Scientist: The target is a bacterial Mga helix-turn-helix domain-containing protein.

Target sequence: MNKNLFIKAEEIAKELGVSKPYAYKLIRKLNEELKNRGFITISGKVIRQFFEEKVYGLRKEESYVGLQR

Starting nanobody sequence: EVQLVESGGGVVQPGGSLRLSCAASGFTDPVLVMYWYRQAAGIERELIASITNGGRLKYVDSVKGRFTISRDNSENTMYLQMNSLRAEDTGLYYCAKLTLEGGPNGPSPRLIRYWGQGTLVTVSS

Predicted starting complex, target first:
């Protein structure tokens, strides 16, 4: 099964070992940063690529697959 | 007060081993990811390994198979076991932790990366 383009709070909570409310807090923060960069975001989930970039310290990108401006 | 204290650095011969420790205290919010970075003299700090609170591990290719990140849940301590050390592993090794913190009365959470002061590893014949 292919991983979803977006990651939701339940998966984040499981992966990071935090509560679901805390995972939603993280999603809101990440989407705030994406909005500030001009991207359209969806409440309650965040693009997996951006989550991995910010959480795992991966290389910053100028574009993300599946995001519109 | 948040503190990260690295220890275990030293001088070793090529092929030798060291075990670094990172003791954490003062965190009131969940730590999301813990990291090891290293910095050679005069150049930028590089990420070498990470572990999420959920246990997902990542390593850069240059240390895979030689370095192992782990932690001791009972002591709030993270470790980096470094085997088969090479001269290019020489540098200042930093522990770092990522948190998502809210202000006392603020609605705006902050994604914050905390740093230790570093422990020096020298690999020299």
């Amino acid at each position: 099964m292919n991983k979803n383009l977006f990651i939701k709070a339940e998966e984040i909570a499981k992966e990071l070992g935090v509560s679901k409310p805390y995972a939603y807090k993280l999603i809101r923060k990440l989407n705030e940063e994406l909005k500030n960069r001009g991207f359209i975001t969806i409440s309650g989930k965040v693009i997996r690529q951006f989550f991995e970039e910010k959480v795992y310290g991966l290389r910053k990108e100028e574009s993300y697959v599946g995001l519109q401006r | 007060e948040v503190q990260l204290v690295e220890s275990g650095g030293g001088v070793v011969q090529p092929g030798g081993s060291l075990r670094l420790s990172c003791a954490a205290s003062g965190f009131t919010d969940p730590v999301l990811v813990m990291y090891w970075y290293r910095q050679a003299a005069g150049i930028e700090r590089e990420l070498i390994a990470s572990i999420t609170n959920g246990g997902r591990l990542k390593y850069v290719d240059s240390v895979k198979g030689r370095f192992t990140i782990s932690r001791d849940n009972s002591e709030n301590t993270m470790y980096l076991q470094m085997n088969s050390l090479r001269a290019e592993d020489t540098g200042l090794y930093y522990c770092a932790k990522l948190t998502l913190e809210g202000g006392p009365n603020g609605p705006s959470p902050r994604l914050i990366r905390y740093w230790g002061q570093g422990t020096l590893v020298t690999v020299s014949s």

All structures and binding outcomes here are computed rather than measured.

The first trial is S50T+L100T. Binder S50 grazes target Y56, while binder L100 rests against target K25, L26 and K29. What happens?

Colleague: Predicted affinity is about unchanged, so the starting design remains the current lead. T50 packs against target Y56, and T100 touches and hydrogen-bonds to target Y22. These gains may offset the lost leucine contacts.

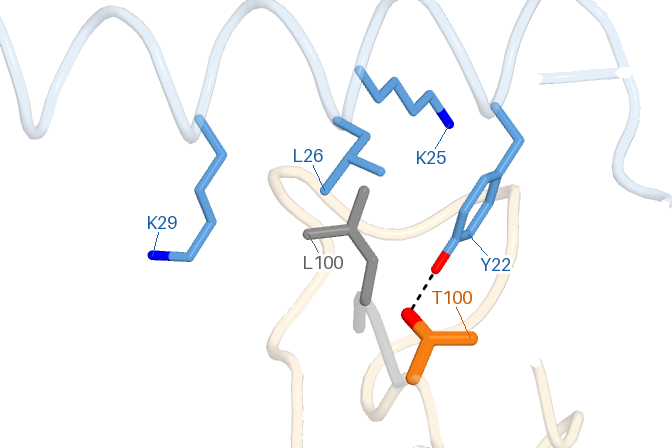
L100T beside target Y22, K25, L26 and K29, with the old side chain gray, the new one orange and target residues blue. The close-ups each come from a single predicted structure, whose polar contacts are dashed; the text counts only contacts that most of the models share.

Scientist: What about T52S? This CDR2 threonine hydrogen-bonds to the backbone of target E15 and lies against target L16 and Y56.

Colleague: It comes out level in the prediction and is not kept. Serine loses target Y56 but retains the other contacts, suggesting that the threonine's methyl group adds little.

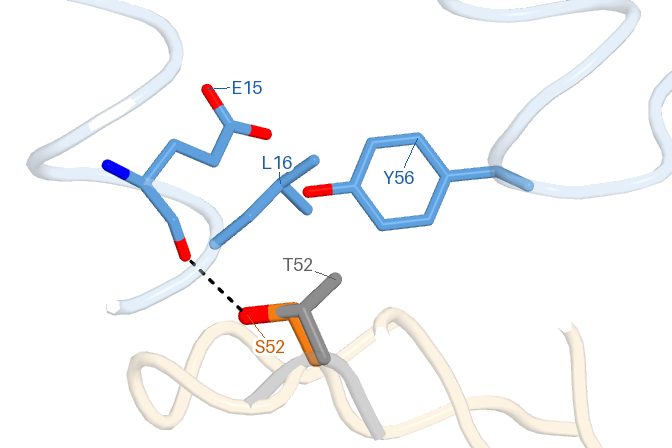
T52S with target E15, L16 and Y56.

Scientist: Next is S50R+R110G. The old residues only brush target Y56 and K29, respectively.

Colleague: By the model, binding is about as likely as before, and the current lead stays. R50 reaches target Y56, while G110 remains marginal. Elsewhere, binder L32 gains target Y22 and binder P109 loses target K25, perhaps an even trade.

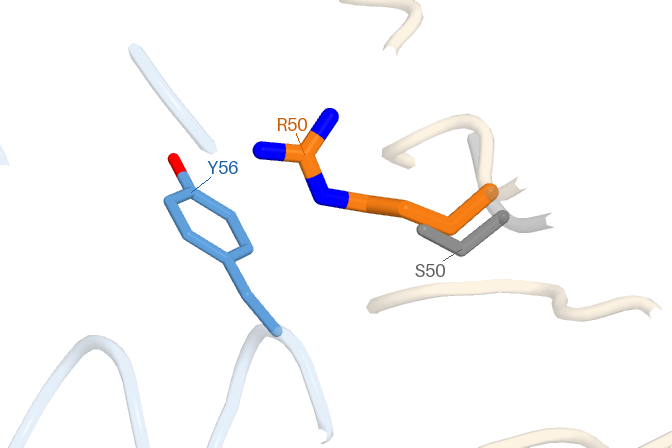
S50R with target Y56.

Scientist: And N53G? That asparagine hydrogen-bonds to the backbone of target G17.

Colleague: Predicted affinity increases, making this the current lead. G53 only skims target E15, L16 and G17, but binder L32 now meets target Y22, and binder L111 meets target K54. The backbone bond from binder G54 also moves from target L16 to E15. Glycine's small size and flexibility may let CDR2 settle better against the end of the target helix.

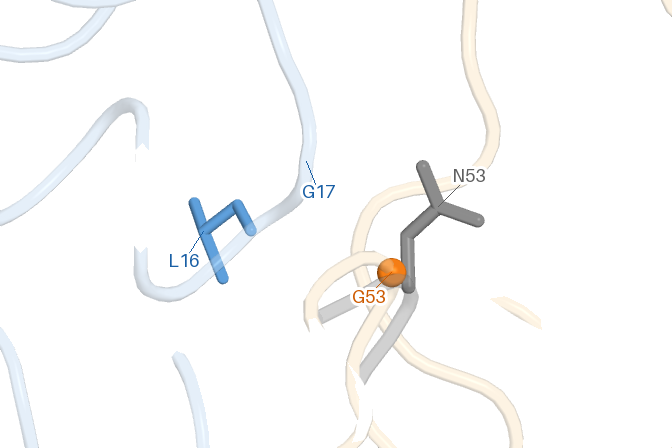
N53G with target L16 and G17.

Scientist: Then comes G54L, at the glycine making that backbone bond to target E15.

Colleague: It falls far behind in the prediction and is dropped. Leucine contacts target G17, but the backbone bond disappears, as does one from binder L100 to target Y22. A bulky side chain probably keeps the loop from approaching closely.

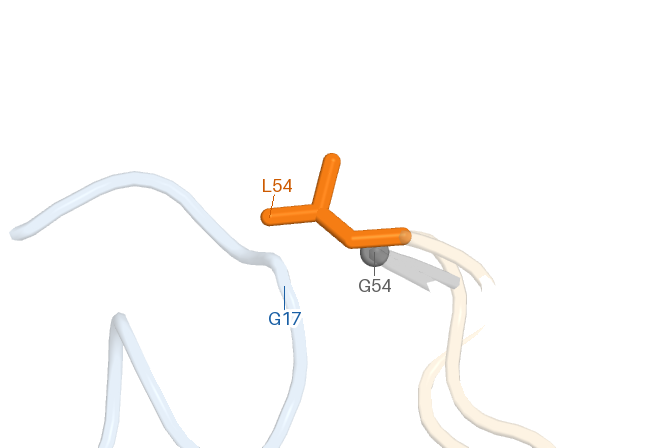
G54L with target G17, the old binder overlaid on the new pose.

Scientist: How does G54T+G103Q fare? It replaces the same glycine, plus one in CDR3 that grazes target K25.

Colleague: The pair is predicted to destabilize the complex, so both glycines stay. T54 hydrogen-bonds to the backbone of target E15 and touches target G17, while Q103 finds no lasting contact. This fits a preference for glycine at 54, though either mutation could contribute.

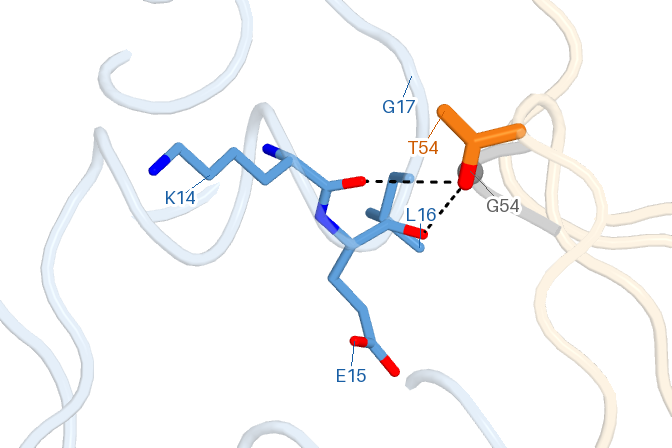
G54T with target K14, E15, L16 and G17.

Scientist: What of T52S+L98D? Binder T52 contacts target E15, L16 and Y56, and binder L98 now just brushes target K54 and V55.

Colleague: It is far less likely to bind, by the model, and is discarded. No reliable pose emerges, so the new contacts are unknown. Since T52S alone was neutral earlier, suspicion falls on L98D: burying a charge near target V55 could be costly.

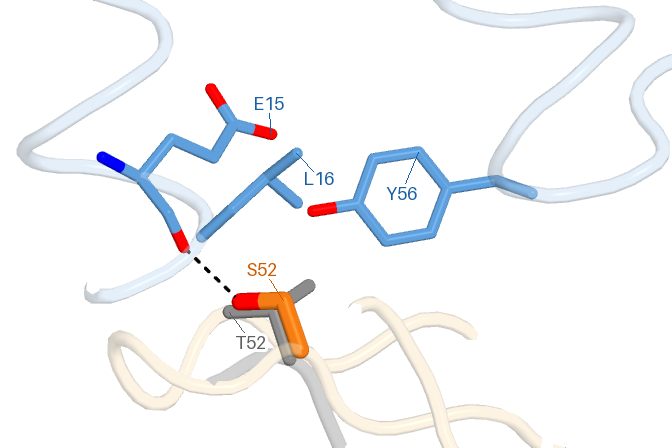
T52S with target E15, L16 and Y56.

Scientist: Next, M34S+P109S. Binder M34 has no persistent target contact. Binder P109 leans on target K25, and its backbone hydrogen-bonds to target K29.

Colleague: This comes out ahead in the prediction and becomes the current lead. S109 hydrogen-bonds to target K29, and binder P104 gains packing against target Y22 and K25, although binder L100 loses contacts with both. Removing proline may let CDR3 rearrange, but an indirect effect of M34S is also possible.

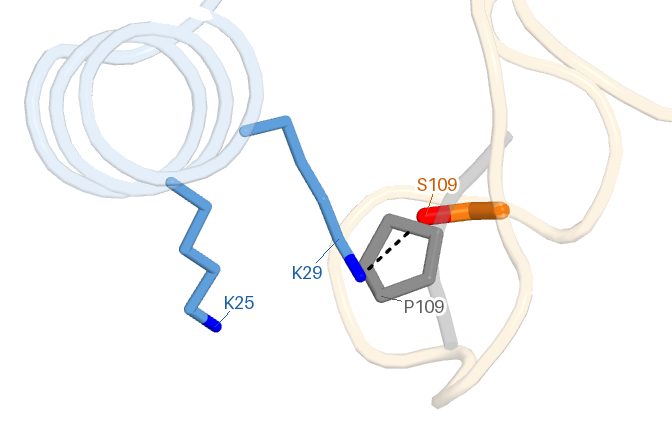
P109S with target K25 and K29.

Scientist: And R56N+P104Y? Binder R56 packs against target E15 and forms a salt bridge with it, while P104 has those contacts with target Y22 and K25.

Colleague: Predicted affinity holds steady, and neither is kept. N56 still touches target E15, with a hydrogen bond replacing the salt bridge. Y104 only skims target P21 and K25. Binder N105 and G106 lose contacts as L100 regains some, which may balance out.

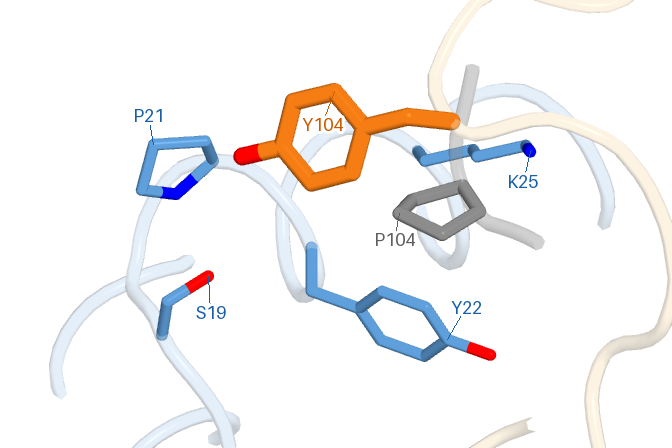
P104Y with target S19, P21, Y22 and K25, the old binder overlaid on the new pose.

Scientist: What if those same residues, with the same contacts, change through R56H+P104Y?

Colleague: The prediction is a tie, leaving the current lead in place. H56 touches and hydrogen-bonds to target E15, and Y104 lies against target Y22. A hydrogen bond may be an adequate substitute for the salt bridge, though both trials include P104Y.

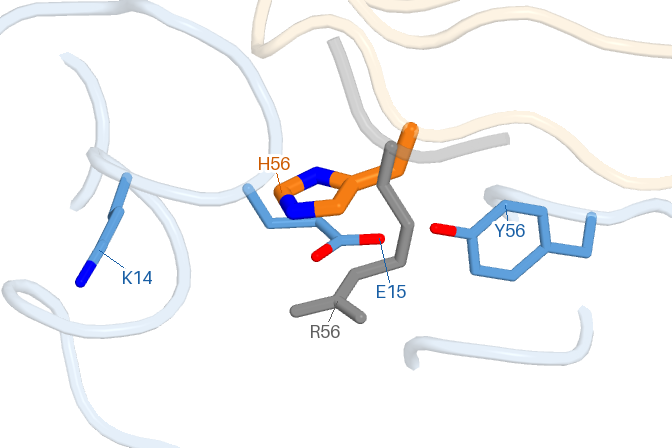
R56H with target K14, E15 and Y56.

Scientist: G53N restores the asparagine where glycine lightly touches target E15, L16 and G17. What follows?

Colleague: Predicted affinity decreases, so glycine stays. N53 recovers its bond to target G17, but binder G54 loses its backbone bond to target E15, and binder P30 and L32 lose packing. One added hydrogen bond apparently cannot pay for a poorer fit around it.

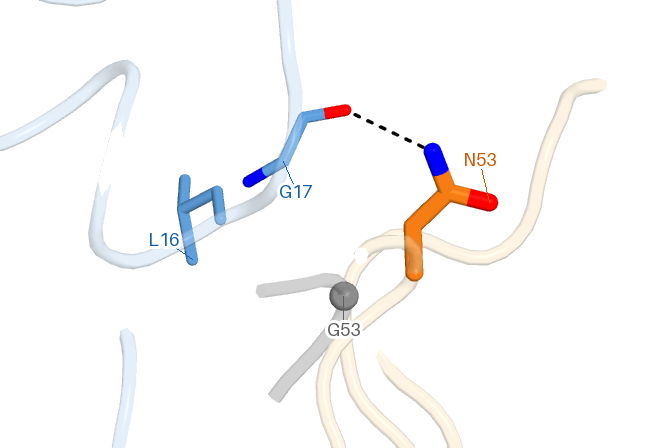
G53N with target L16 and G17.

Scientist: Now K58W+S109Y. Binder K58 rests on target Y56, and binder S109 hydrogen-bonds to target K29.

Colleague: The model finds binding about equally likely, so neither carries forward. W58 has no stable target contact. Y109 packs against target K25 and bonds to target K29 through its own backbone. Gains at binder L100 may compensate for losses at 58, T52 and P104.

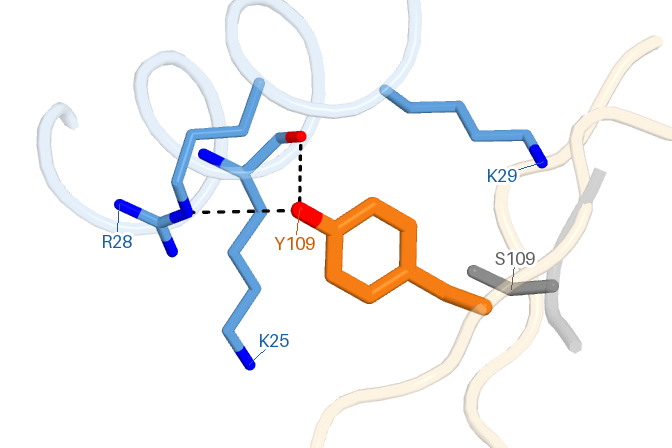
S109Y with target K25, R28 and K29.

Scientist: How about T52S+N105D? Binder T52 bonds to the backbone of target E15 and packs against E15 and Y56. Binder N105 touches and hydrogen-bonds to target K25.

Colleague: Together they are predicted to stabilize the complex, and both join the current lead. S52 keeps only the hydrogen bond. D105 stays against target K25 and forms a salt bridge with it, while binder L100 and S109 gain packing on target K29. With T52S neutral earlier, the new charge pair is the likelier cause.

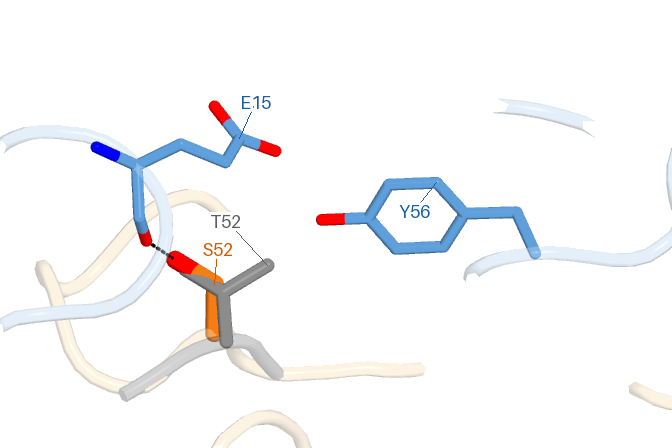
T52S with target E15 and Y56.

Scientist: Next is K58V+R113L. Binder K58 lies against target Y56, and binder R113 hydrogen-bonds to the backbone of target V55.

Colleague: That design comes out behind in the prediction and is set aside. V58 scarcely reaches target Y56, and L113 loses steady contact. Valine may be too short, and leucine's side chain cannot donate a hydrogen bond, but their effects cannot be separated.

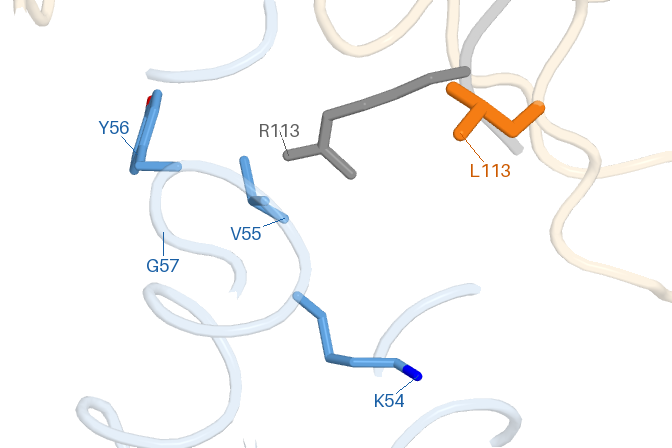
R113L with target K54, V55, Y56 and G57.

Scientist: And S52R+L98N? The serine bonds to the backbone of target E15, and the leucine now sits against target V55.

Colleague: Predicted affinity drops sharply, so the current lead stands. R52 forms a salt bridge with target E15 and both touches and hydrogen-bonds to target Y56. However, N98 only brushes target K54 and V55, the pose shifts, and CDR3 loses contacts with target Y22, L26 and K29. Arginine's bulk, a polar group beside valine, or both may be responsible.

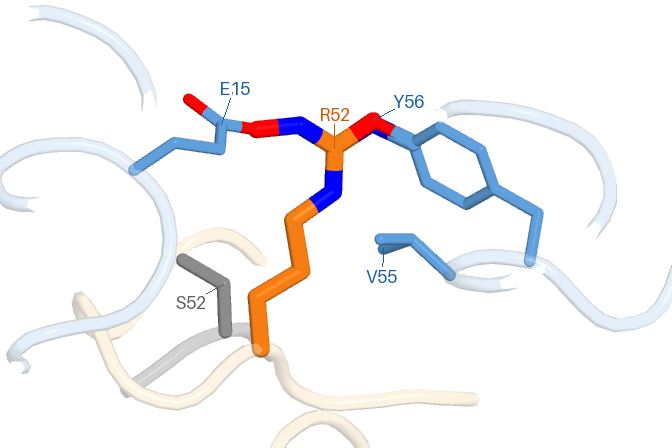
S52R with target E15, V55 and Y56.

Scientist: What does G53A+P107N do? Binder G53 skims target E15, L16 and G17, and binder P107 has no lasting target contact.

Colleague: It is predicted to destabilize the complex greatly and is rejected. A53 grazes target L16, N107 finds no steady partner, and CDR3 loses packing on target K25 and K29. Even a methyl group may disturb the turn at 53, or P107 may help shape CDR3.

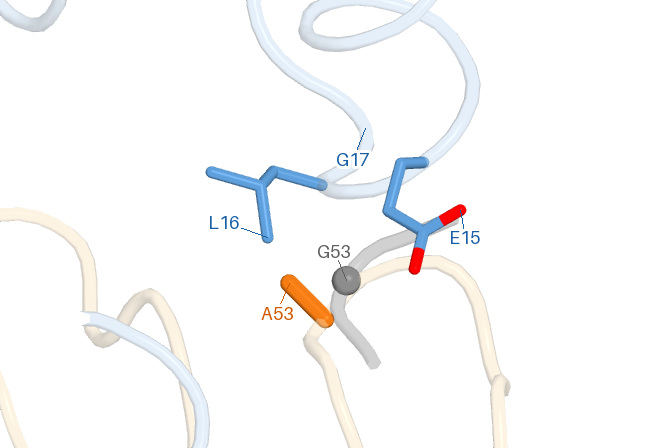
G53A with target E15, L16 and G17.

Scientist: And G54E+R56Y? Both old residues engage target E15, the glycine by its backbone bond and the arginine by packing and a salt bridge.

Colleague: By the model, this is much less likely to bind, and it is not kept. E54 touches target G17, while the new tyrosine hardly reaches target E15. Binder K58 gains a salt bridge to that glutamate, apparently too little to replace the lost bonds. Adding negative charge nearby may also hurt.

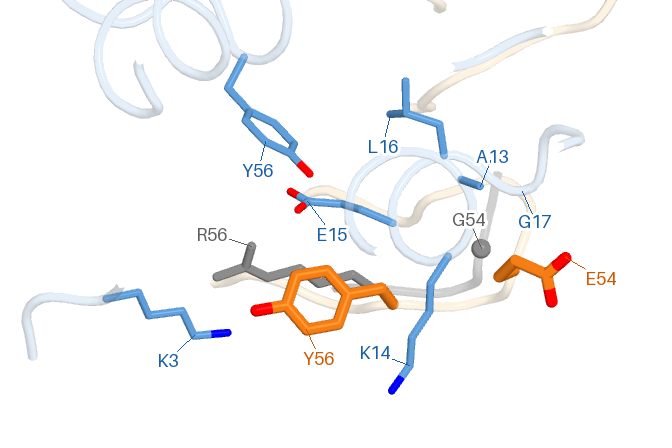
G54E+R56Y with target K3, A13, K14, E15, L16, G17 and Y56.

Scientist: Which design is best overall?

Colleague: The one carrying M34S+T52S+N53G+N105D+P109S. It comes out far ahead of the start in the prediction, with a confidently modelled interface.

Final sequence: EVQLVESGGGVVQPGGSLRLSCAASGFTDPVLVSYWYRQAAGIERELIASISGGGRLKYVDSVKGRFTISRDNSENTMYLQMNSLRAEDTGLYYCAKLTLEGGPDGPSSRLIRYWGQGTLVTVSS

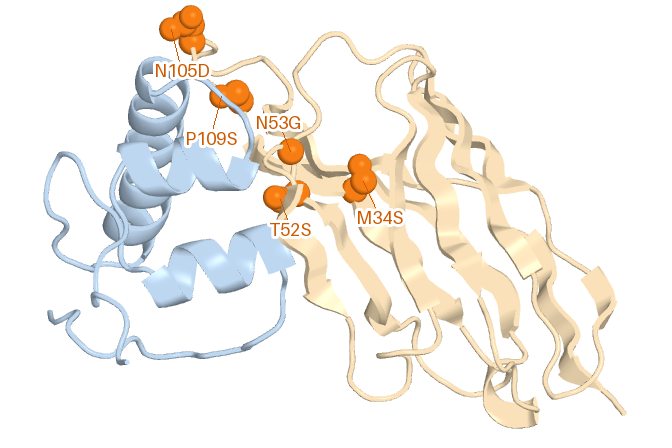
The final complex, with the target pale blue, the binder pale orange and the mutated side chains as orange spheres.

Scientist: So what does this target want from a binder?

Colleague: With positions counted sequentially along each chain, not by an antibody scheme, the predictions favor three features. The first is a compact CDR2 against target E15 to G17: serine or threonine at 52, glycines at 53 and 54, and arginine or another hydrogen-bond donor that reaches target E15 at 56.

The second is coverage of the helix bearing target Y22, K25, L26 and K29. Binder P30, L32, L100, P104 and L111 supply nonpolar packing, while an acid at 105, serine at 109 and the G106 backbone meet the lysines.

The third is a grip on target V55 and Y56, through hydrophobic L98, the long K58 side chain, and hydrogen bonds from binder Y35 and R113 to the target backbone.

The predictions disfavor larger residues at 53 or 54. Less certainly, because the mutations came in pairs, they also disfavor polar residues at 98, bulk at 52, and losing P107 or R113.